Designing a minibinder against an HxlR family regulator

A phenylalanine stands out among the many arginines at this site on the target, a DNA-binding HxlR family transcriptional regulator from Pseudomonadota. All structures and binding outcomes here are predicted by computation, and none is measured.

Target sequence: MATDPLNICAAEVVLRVLRGRWAMTILMTLAERGPVHFGAMERSIKGVSAKVLSEQLRYLRNAGVVSRSSSAQRREVYYELTPRGQELTLALDAINDLARRWPDL

Starting binder, 84 residues: MSARDRALVERAEDLADEAAEVASAVRYRRETGTEDESTPRQIREARELIVQTERALARVQRRLPGFESEEVDGALEEAREVVA

This is the structural model for those sequences.
Amino acid sequence: MATDPLNICAAEVVLRVLRGRWAMTILMTLAERGPVHFGAMERSIKGVSAKVLSEQLRYLRNAGVVSRSSSAQRREVYYELTPRGQELTLALDAINDLARRWPDL
Amino acid sequence: MSARDRALVERAEDLADEAAEVASAVRYRRETGTEDESTPRQIREARELIVQTERALARVQRRLPGFESEEVDGALEEAREVVA
Repeated sequence: MATDPLNICAAEVVLRVLRGRWAMTILMTLAERGPVHFGAMERSIKGVSAKVLSEQLRYLRNAGVVSRSSSAQRREVYYELTPRGQELTLALDAINDLARRWPDL
Repeated sequence: MSARDRALVERAEDLADEAAEVASAVRYRRETGTEDESTPRQIREARELIVQTERALARVQRRLPGFESEEVDGALEEAREVVA
């Protein structure tokens, strides 16, 4: 446990990427499915509005963990993890494994 | 082009991207037969974003007469098709 906030600043910077309500769900969806169409993501993530999803994805894109691409026709907008995003989801998998080992939490 | 002009263009482009994305969610649900009670809100959100994009583009054009953007125009066309 940190005794001085400055001693954990590096980890805090990474954890800020995850502050959005749907940040973890978005990242794990992209990790599992690869490139995902925006509309498919909106339908599959229960409770998110399209506007909020667009805002969350822009935040993750600005953090460098997702990338956005569109086809020549602009009708198909896809999102996928960057290499940084892939590294982040590996860390999240480790946290999920830890949680599974502690069933009394 | 000044820093202010670049910021205005980026704002219009961001709004256009958001409008097209929200509209694409409506299109996806229509094409897959999965519209639900959230669809009217999504349509209203898309319409609002279209208006905001049009205003942002007009602001750019007042400062940069003759400015055109295929990106913004294409996104607006996509979004308008859905909310028509």

The binder's first helix lies across that phenylalanine, Phe38, while a loop and the second and third helices reach the surrounding target surface. Each variant is built on and compared with the template, meaning the best design so far. Substitutions are always in the binder.

What happens if we change Thr34 to Glu in the loop?

Prediction: The substitution is predicted to be neutral. Threonine rests against the target's Arg43, and glutamate keeps that contact while adding a salt bridge. The attraction may only just repay the cost of drawing two charges away from water.

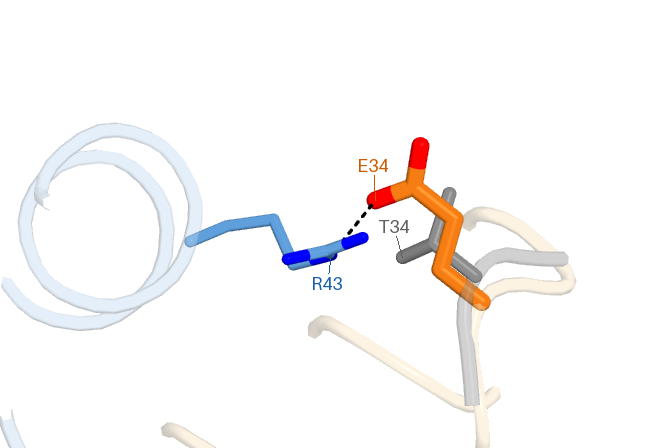
Thr34 to Glu beside target Arg43, with the old side chain gray, the new one orange and the target's residues blue. Throughout, dashed lines are the polar contacts of just the one model drawn; the discussion ignores those that don't recur across predictions.

What about shortening an acid in the third helix, Glu78 to Asp?

Prediction: Modelled binding stays about the same. Glutamate only grazes the target's Gln73 and Arg75, and aspartate has no lasting partner. The binder's Glu18 also loses its salt bridges to target Lys51 and Arg58, at no apparent cost.

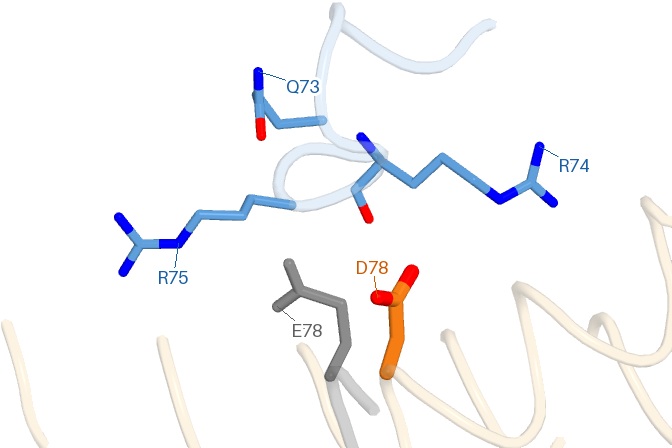
Glu78 to Asp, with target Gln73, Arg74 and Arg75.

How does an aromatic ring fare on the same helix, with Glu81 to Phe?

Prediction: There is no predicted gain or loss. The salt bridge to target Arg75 disappears, as does the one between binder Glu18 and target Lys51, and the ring finds nowhere to settle. Neither bridge seems essential in this design.

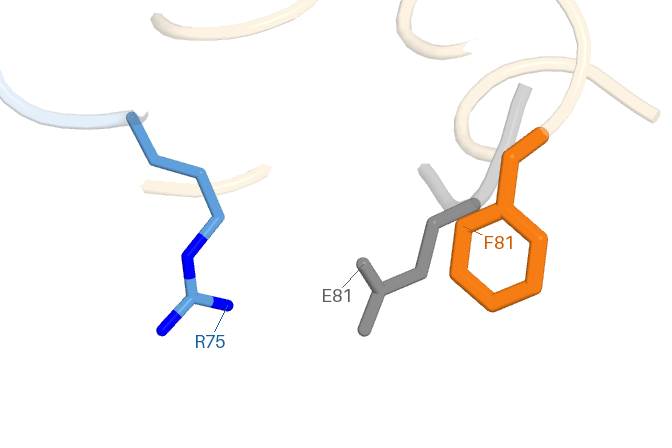
Glu81 to Phe near target Arg75.

What follows from Glu18 to Thr in the first helix?

Prediction: The predicted gain is large, and this variant becomes the template. Glutamate pairs with the target's Lys51 and Arg58 but also lies near its negatively charged Glu55. Threonine fits against target Lys51 and Ser54 and hydrogen bonds to Ser54 and Arg58. New hydrogen bonds also join the backbone of binder Asp14 to target Arg58, and binder Glu45 to target Ser49. A short, uncharged side chain probably fits more closely while escaping the repulsion.

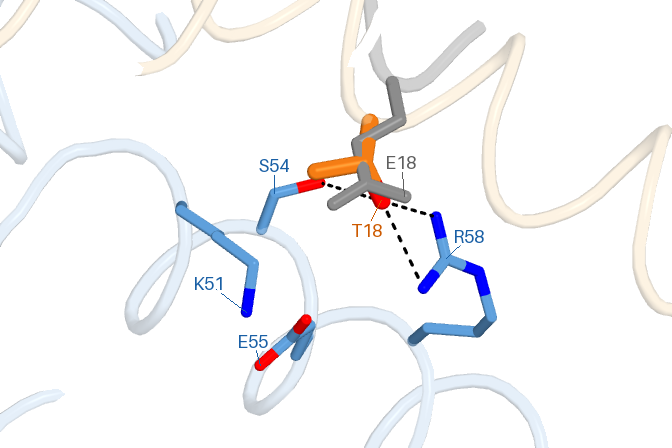
Glu18 to Thr among target Lys51, Ser54, Glu55 and Arg58.

What if we combine Arg29 to Gln in the first helix with Glu45 to Asp in the second?

Prediction: The pair is predicted to stabilize the complex, and both substitutions are carried forward. Arg29 forms a salt bridge with target Glu42 but sits beside the like charge of Arg43, whereas glutamine hydrogen bonds to Glu42 and still leans on Arg43. Asp45 gives up hydrogen bonds to target Ser49 and the Lys51 backbone. Meanwhile the binder's Tyr28, Thr34 and Asp36 gain contacts with Arg43. Relieved repulsion is a plausible cause, though neither substitution is tested alone.

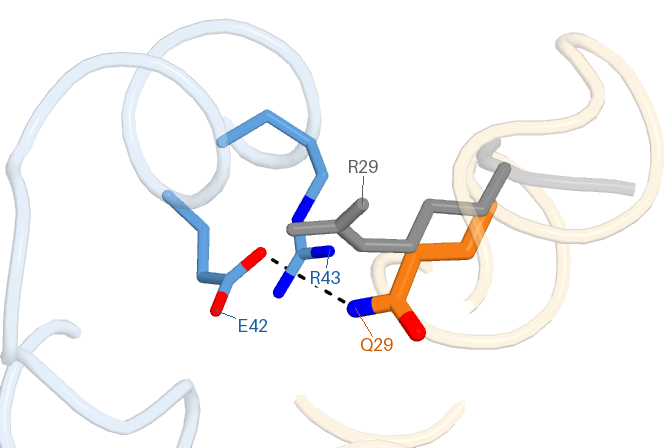
Arg29 to Gln beside target Glu42 and Arg43.

Does lengthening a loop acid, Asp36 to Glu, make a difference?

Prediction: This variant is predicted to bind far worse. Glutamate keeps the salt bridge to target Arg43 and now lies against it, but the binder's Gln29 and Ser38 lose contacts with that arginine, and Thr18 loses its hydrogen bond to target Ser54. The extra length may disturb a closely fitted arrangement.

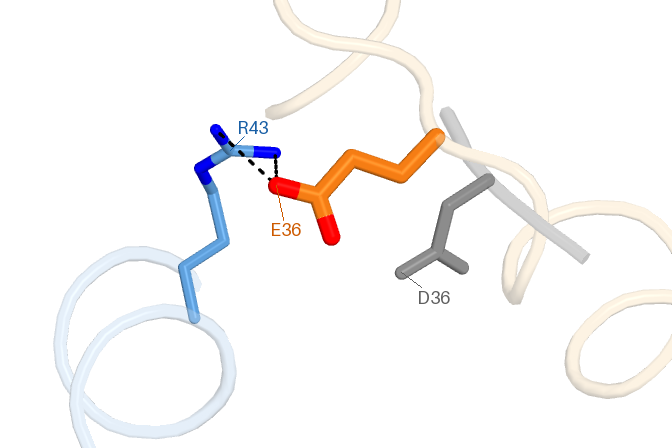
Asp36 to Glu next to target Arg43.

How does Ala25 to Gly in the first helix fare alongside Leu49 to Phe in the second?

Prediction: Together they bring a large predicted loss. Alanine sits against target Phe38, while glycine merely brushes Gly39. Phenylalanine touches target Lys51 as leucine does, but the binder's Thr18 and Glu21 lose some packing. This variant alone cannot tell us which substitution is responsible.

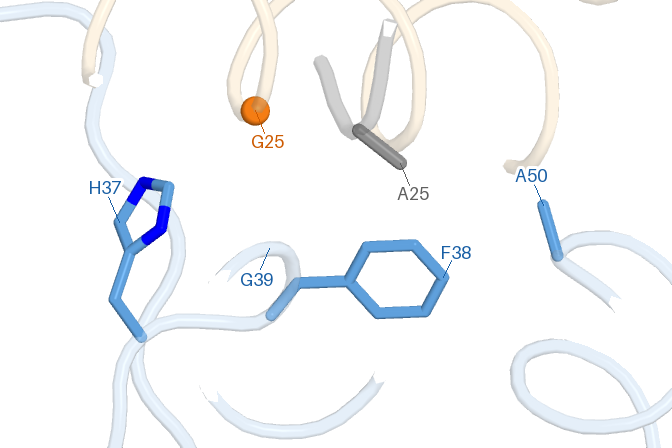
Ala25 to Gly, with target His37, Phe38, Gly39 and Ala50.

And what does Ala25 to Gly do by itself?

Prediction: It is predicted to be strongly deleterious. The methyl group that meets target Phe38 is gone, and the binder can no longer be placed reliably. Glycine is therefore sufficient for a large loss, probably because it both removes nonpolar packing and loosens the helix.

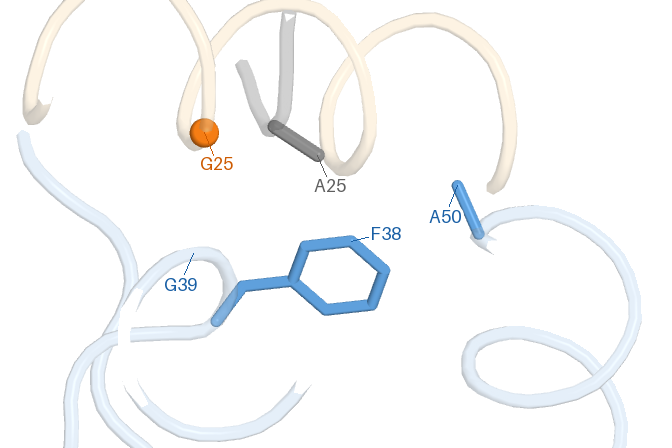
Ala25 to Gly near target Phe38, Gly39 and Ala50.

What comes of Ser38 to Arg in the second helix with Glu71 to Ile in the third?

Prediction: The combination is predicted to destabilize the complex. Serine hydrogen bonds to target Arg43; arginine instead pairs with target Glu42 and brings a positive charge near Arg43. Isoleucine loses a faint contact with target Arg74, and binder Thr18 parts from target Ser54. Repulsion may contribute, but the effects of the two substitutions cannot be separated.

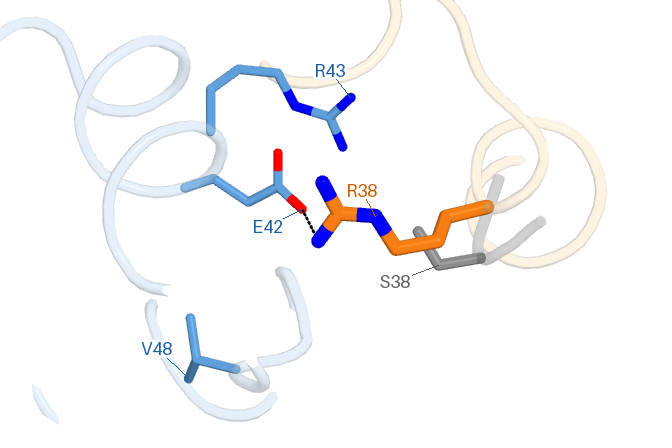
Ser38 to Arg, with target Glu42, Arg43 and Val48.

What should we expect from Tyr28 to His in the first helix together with Glu71 to Gln?

Prediction: Binding is predicted to be far worse. In the template, Tyr28 spreads over the target's His37, Gly39, Ala40 and Arg43, while Glu71 hardly reaches Arg74. The variant has no dependable bound arrangement. Losing the broad tyrosine ring is a reasonable suspect, although Gln71 may share the blame.

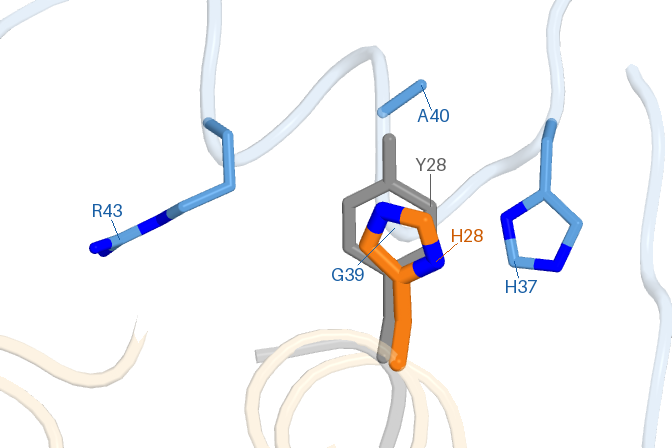
Tyr28 to His laid onto the template's pose, with target His37, Gly39, Ala40 and Arg43.

How does a shorter amide do in the second helix, Gln42 to Asn?

Prediction: The effect is predicted to be neutral. Both amides hydrogen bond to the target's Glu42 and the backbone of its Ala50, so either length appears to serve. Added packing of binder Arg41 on target Ser49, and of binder Asp45 on target Lys51, brings no evident advantage.

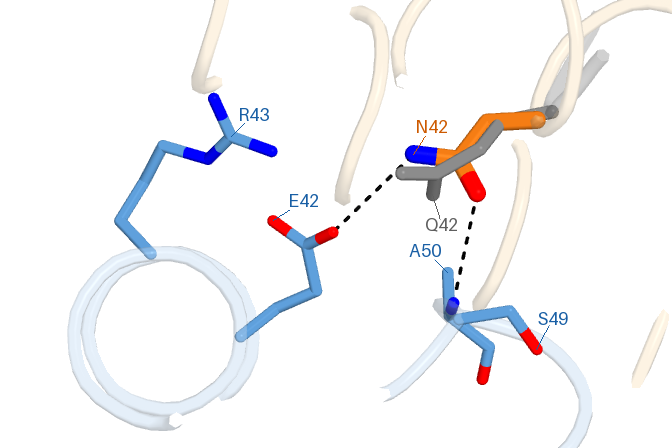
Gln42 to Asn among target Glu42, Arg43, Ser49 and Ala50.

What if we replace neighboring acids in the third helix, Glu70 to Gln and Glu71 to Trp?

Prediction: A large loss is predicted. Glu70 has no persistent target contact and Glu71 only skims target Arg74, yet the variant cannot be positioned with confidence. The contacts do not explain this result.

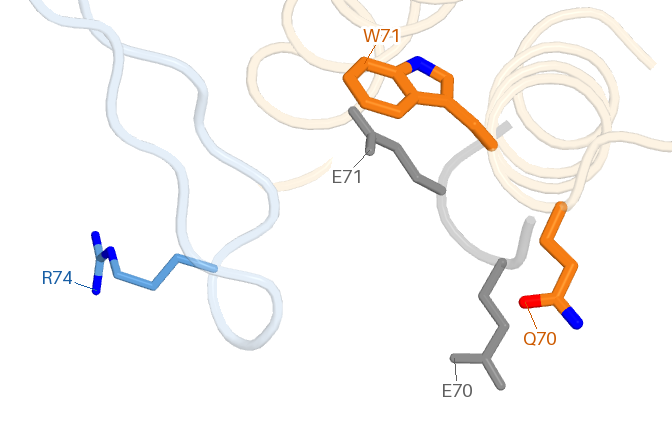
Glu71 to Trp and Glu70 to Gln, with target Arg74.

What does added bulk do further along that helix, with Ala75 to Trp?

Prediction: Expected binding is essentially unchanged. Alanine makes no lasting contact, whereas tryptophan lies against the target's Arg68, Ser70, Arg74 and Val77. Covering more surface does not necessarily improve a design.

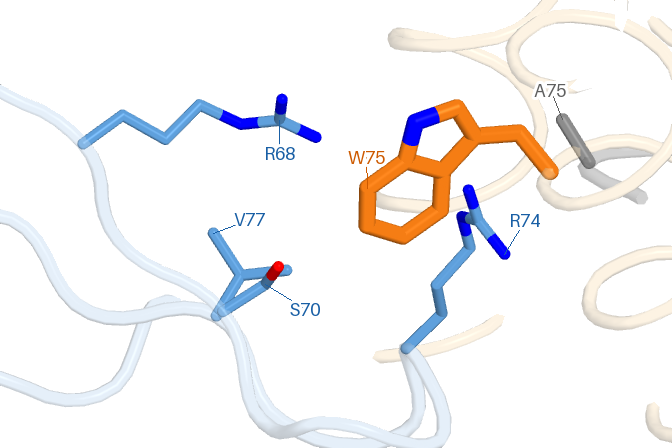
Ala75 to Trp beside target Arg68, Ser70, Arg74 and Val77.

Does it matter if we exchange one base for another in the first helix, Arg27 to Lys?

Prediction: The exchange is predicted to be neutral. Lysine avoids arginine's close approach to target Arg75, but the binder's Glu81 loses its salt bridge to that same residue. The two effects may cancel, or both may be small.

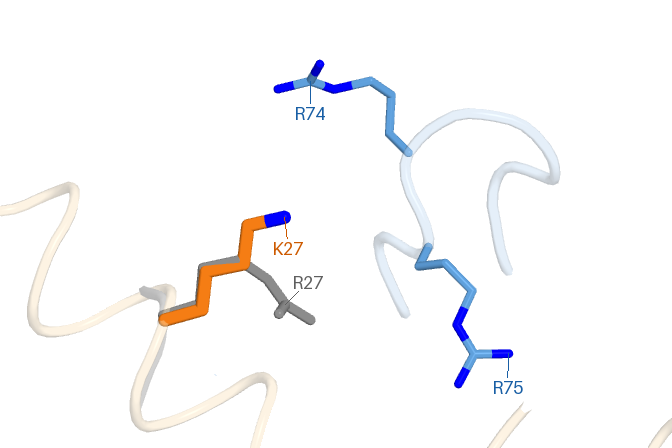
Arg27 to Lys near target Arg74 and Arg75.

What about reversing a charge in the first helix, Glu21 to Arg?

Prediction: This is predicted to destabilize the complex severely. Glutamate nestles against the target's Phe38, hydrogen bonds to Ser54 and Tyr79, and pairs with Arg68. With arginine, no trustworthy placement emerges. A long, positive side chain presumably suits neither the space nor the charge of Arg68.

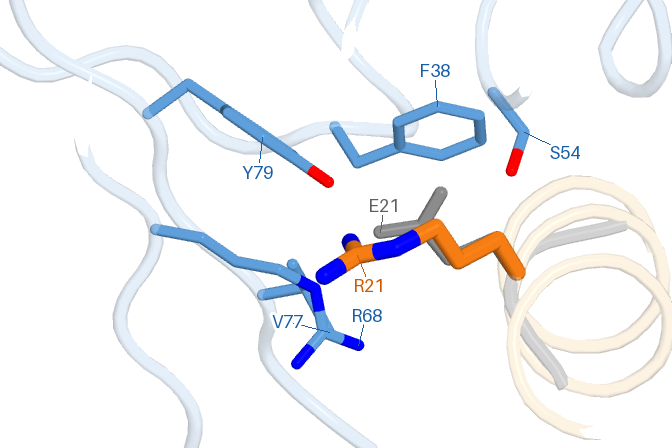
Glu21 to Arg laid onto the template's pose, with target Phe38, Ser54, Arg68, Val77 and Tyr79.

How does a longer neutral side chain compare, with Thr18 to Gln?

Prediction: The variant is predicted to bind worse. Threonine's hydrogen bonds to target Ser54 and Arg58 give way to bonds with Glu55 and the Lys51 backbone, and the binder's Asp14, Glu21 and Leu49 lose contacts too. Since glutamate and glutamine both trail threonine, size probably matters here as well as charge.

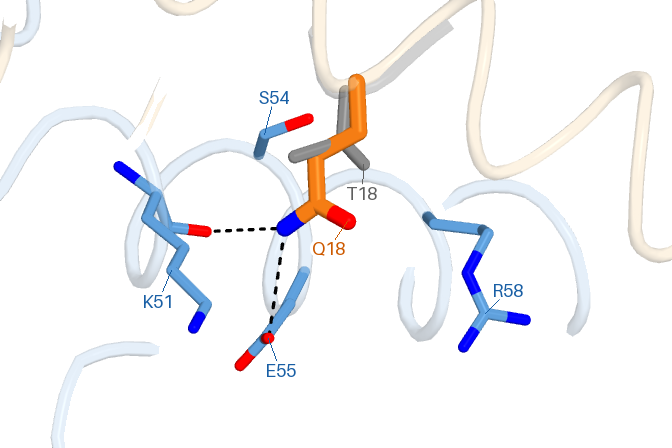
Thr18 to Gln among target Lys51, Ser54, Glu55 and Arg58.

What happens with a nonpolar replacement, Glu21 to Ile?

Prediction: The result is a large predicted loss. Isoleucine touches target Phe38 and Arg68 but cannot make the acid's hydrogen bonds or salt bridge. The binder shifts, drawing its Thr18 and Val22 off target Lys51 and its Ala25 off Phe38. A new salt bridge from binder Asp17 to Arg68 does not compensate, suggesting that the polar contacts of position 21 help align the helix.

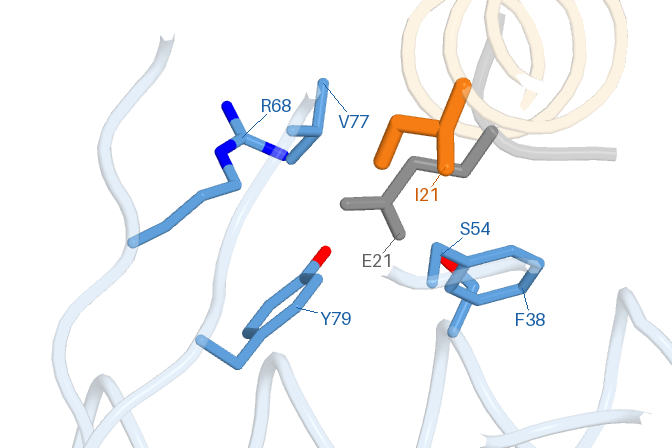
Glu21 to Ile, with target Phe38, Ser54, Arg68, Val77 and Tyr79.

What happens with a shorter acid, Glu21 to Asp?

Prediction: The substitution is predicted to be beneficial and joins the template. Aspartate retains glutamate's contacts with target Phe38, Ser54, Arg68 and Tyr79. The binder's Asp17 gains salt bridges to target Arg61 and Arg68, although its Leu49 leaves target Lys51. The shorter side chain may draw this part of the helix closer.

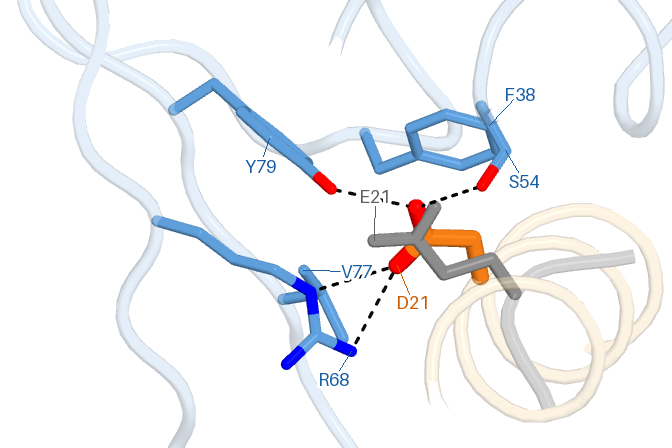
Glu21 to Asp, with target Phe38, Ser54, Arg68, Val77 and Tyr79.

The best design overall carries Glu18 to Thr, Glu21 to Asp, Arg29 to Gln and Glu45 to Asp. It is predicted to bind far better than the start, with a confidently modelled interface.

Final sequence: MSARDRALVERAEDLADTAADVASAVRYQRETGTEDESTPRQIRDARELIVQTERALARVQRRLPGFESEEVDGALEEAREVVA

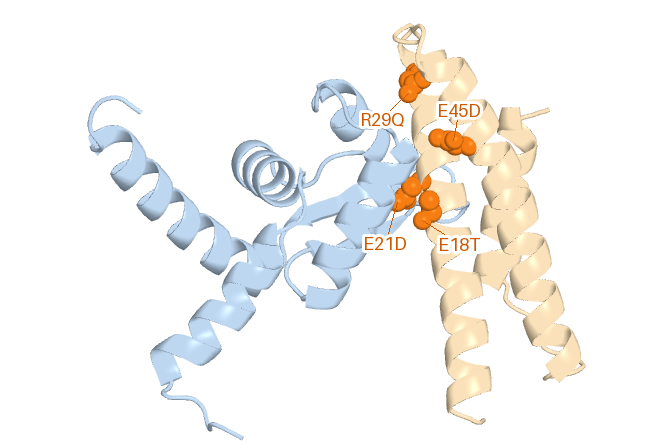
The final complex, with the target pale blue, the binder pale orange and side chains that differ from the start as orange spheres.

What, then, does this target want? The predictions favor an interface carried by the binder's first helix. Position 18 does best with threonine, short and able to hydrogen bond to target Ser54 and Arg58. Position 21 needs an acid, preferably aspartate, to meet target Ser54, Arg68 and Tyr79, with binder Asp14 and Asp17 engaging nearby arginines. Position 25 needs to keep its packing against target Phe38, as alanine does. Tyrosine at 28 and uncharged glutamine at 29 are also favored, though only on the evidence of paired substitutions. In the loop, aspartate at 36 suits target Arg43 much better than glutamate.

The predictions argue against long side chains at binder position 18, basic or nonpolar ones at 21, glycine at 25 and, more tentatively, positive charge beside target Arg43. The third helix tolerates the single substitutions tried at 75, 78 and 81 without improving, but Glu71 deserves caution, since every paired variant that replaces it is predicted to bind worse.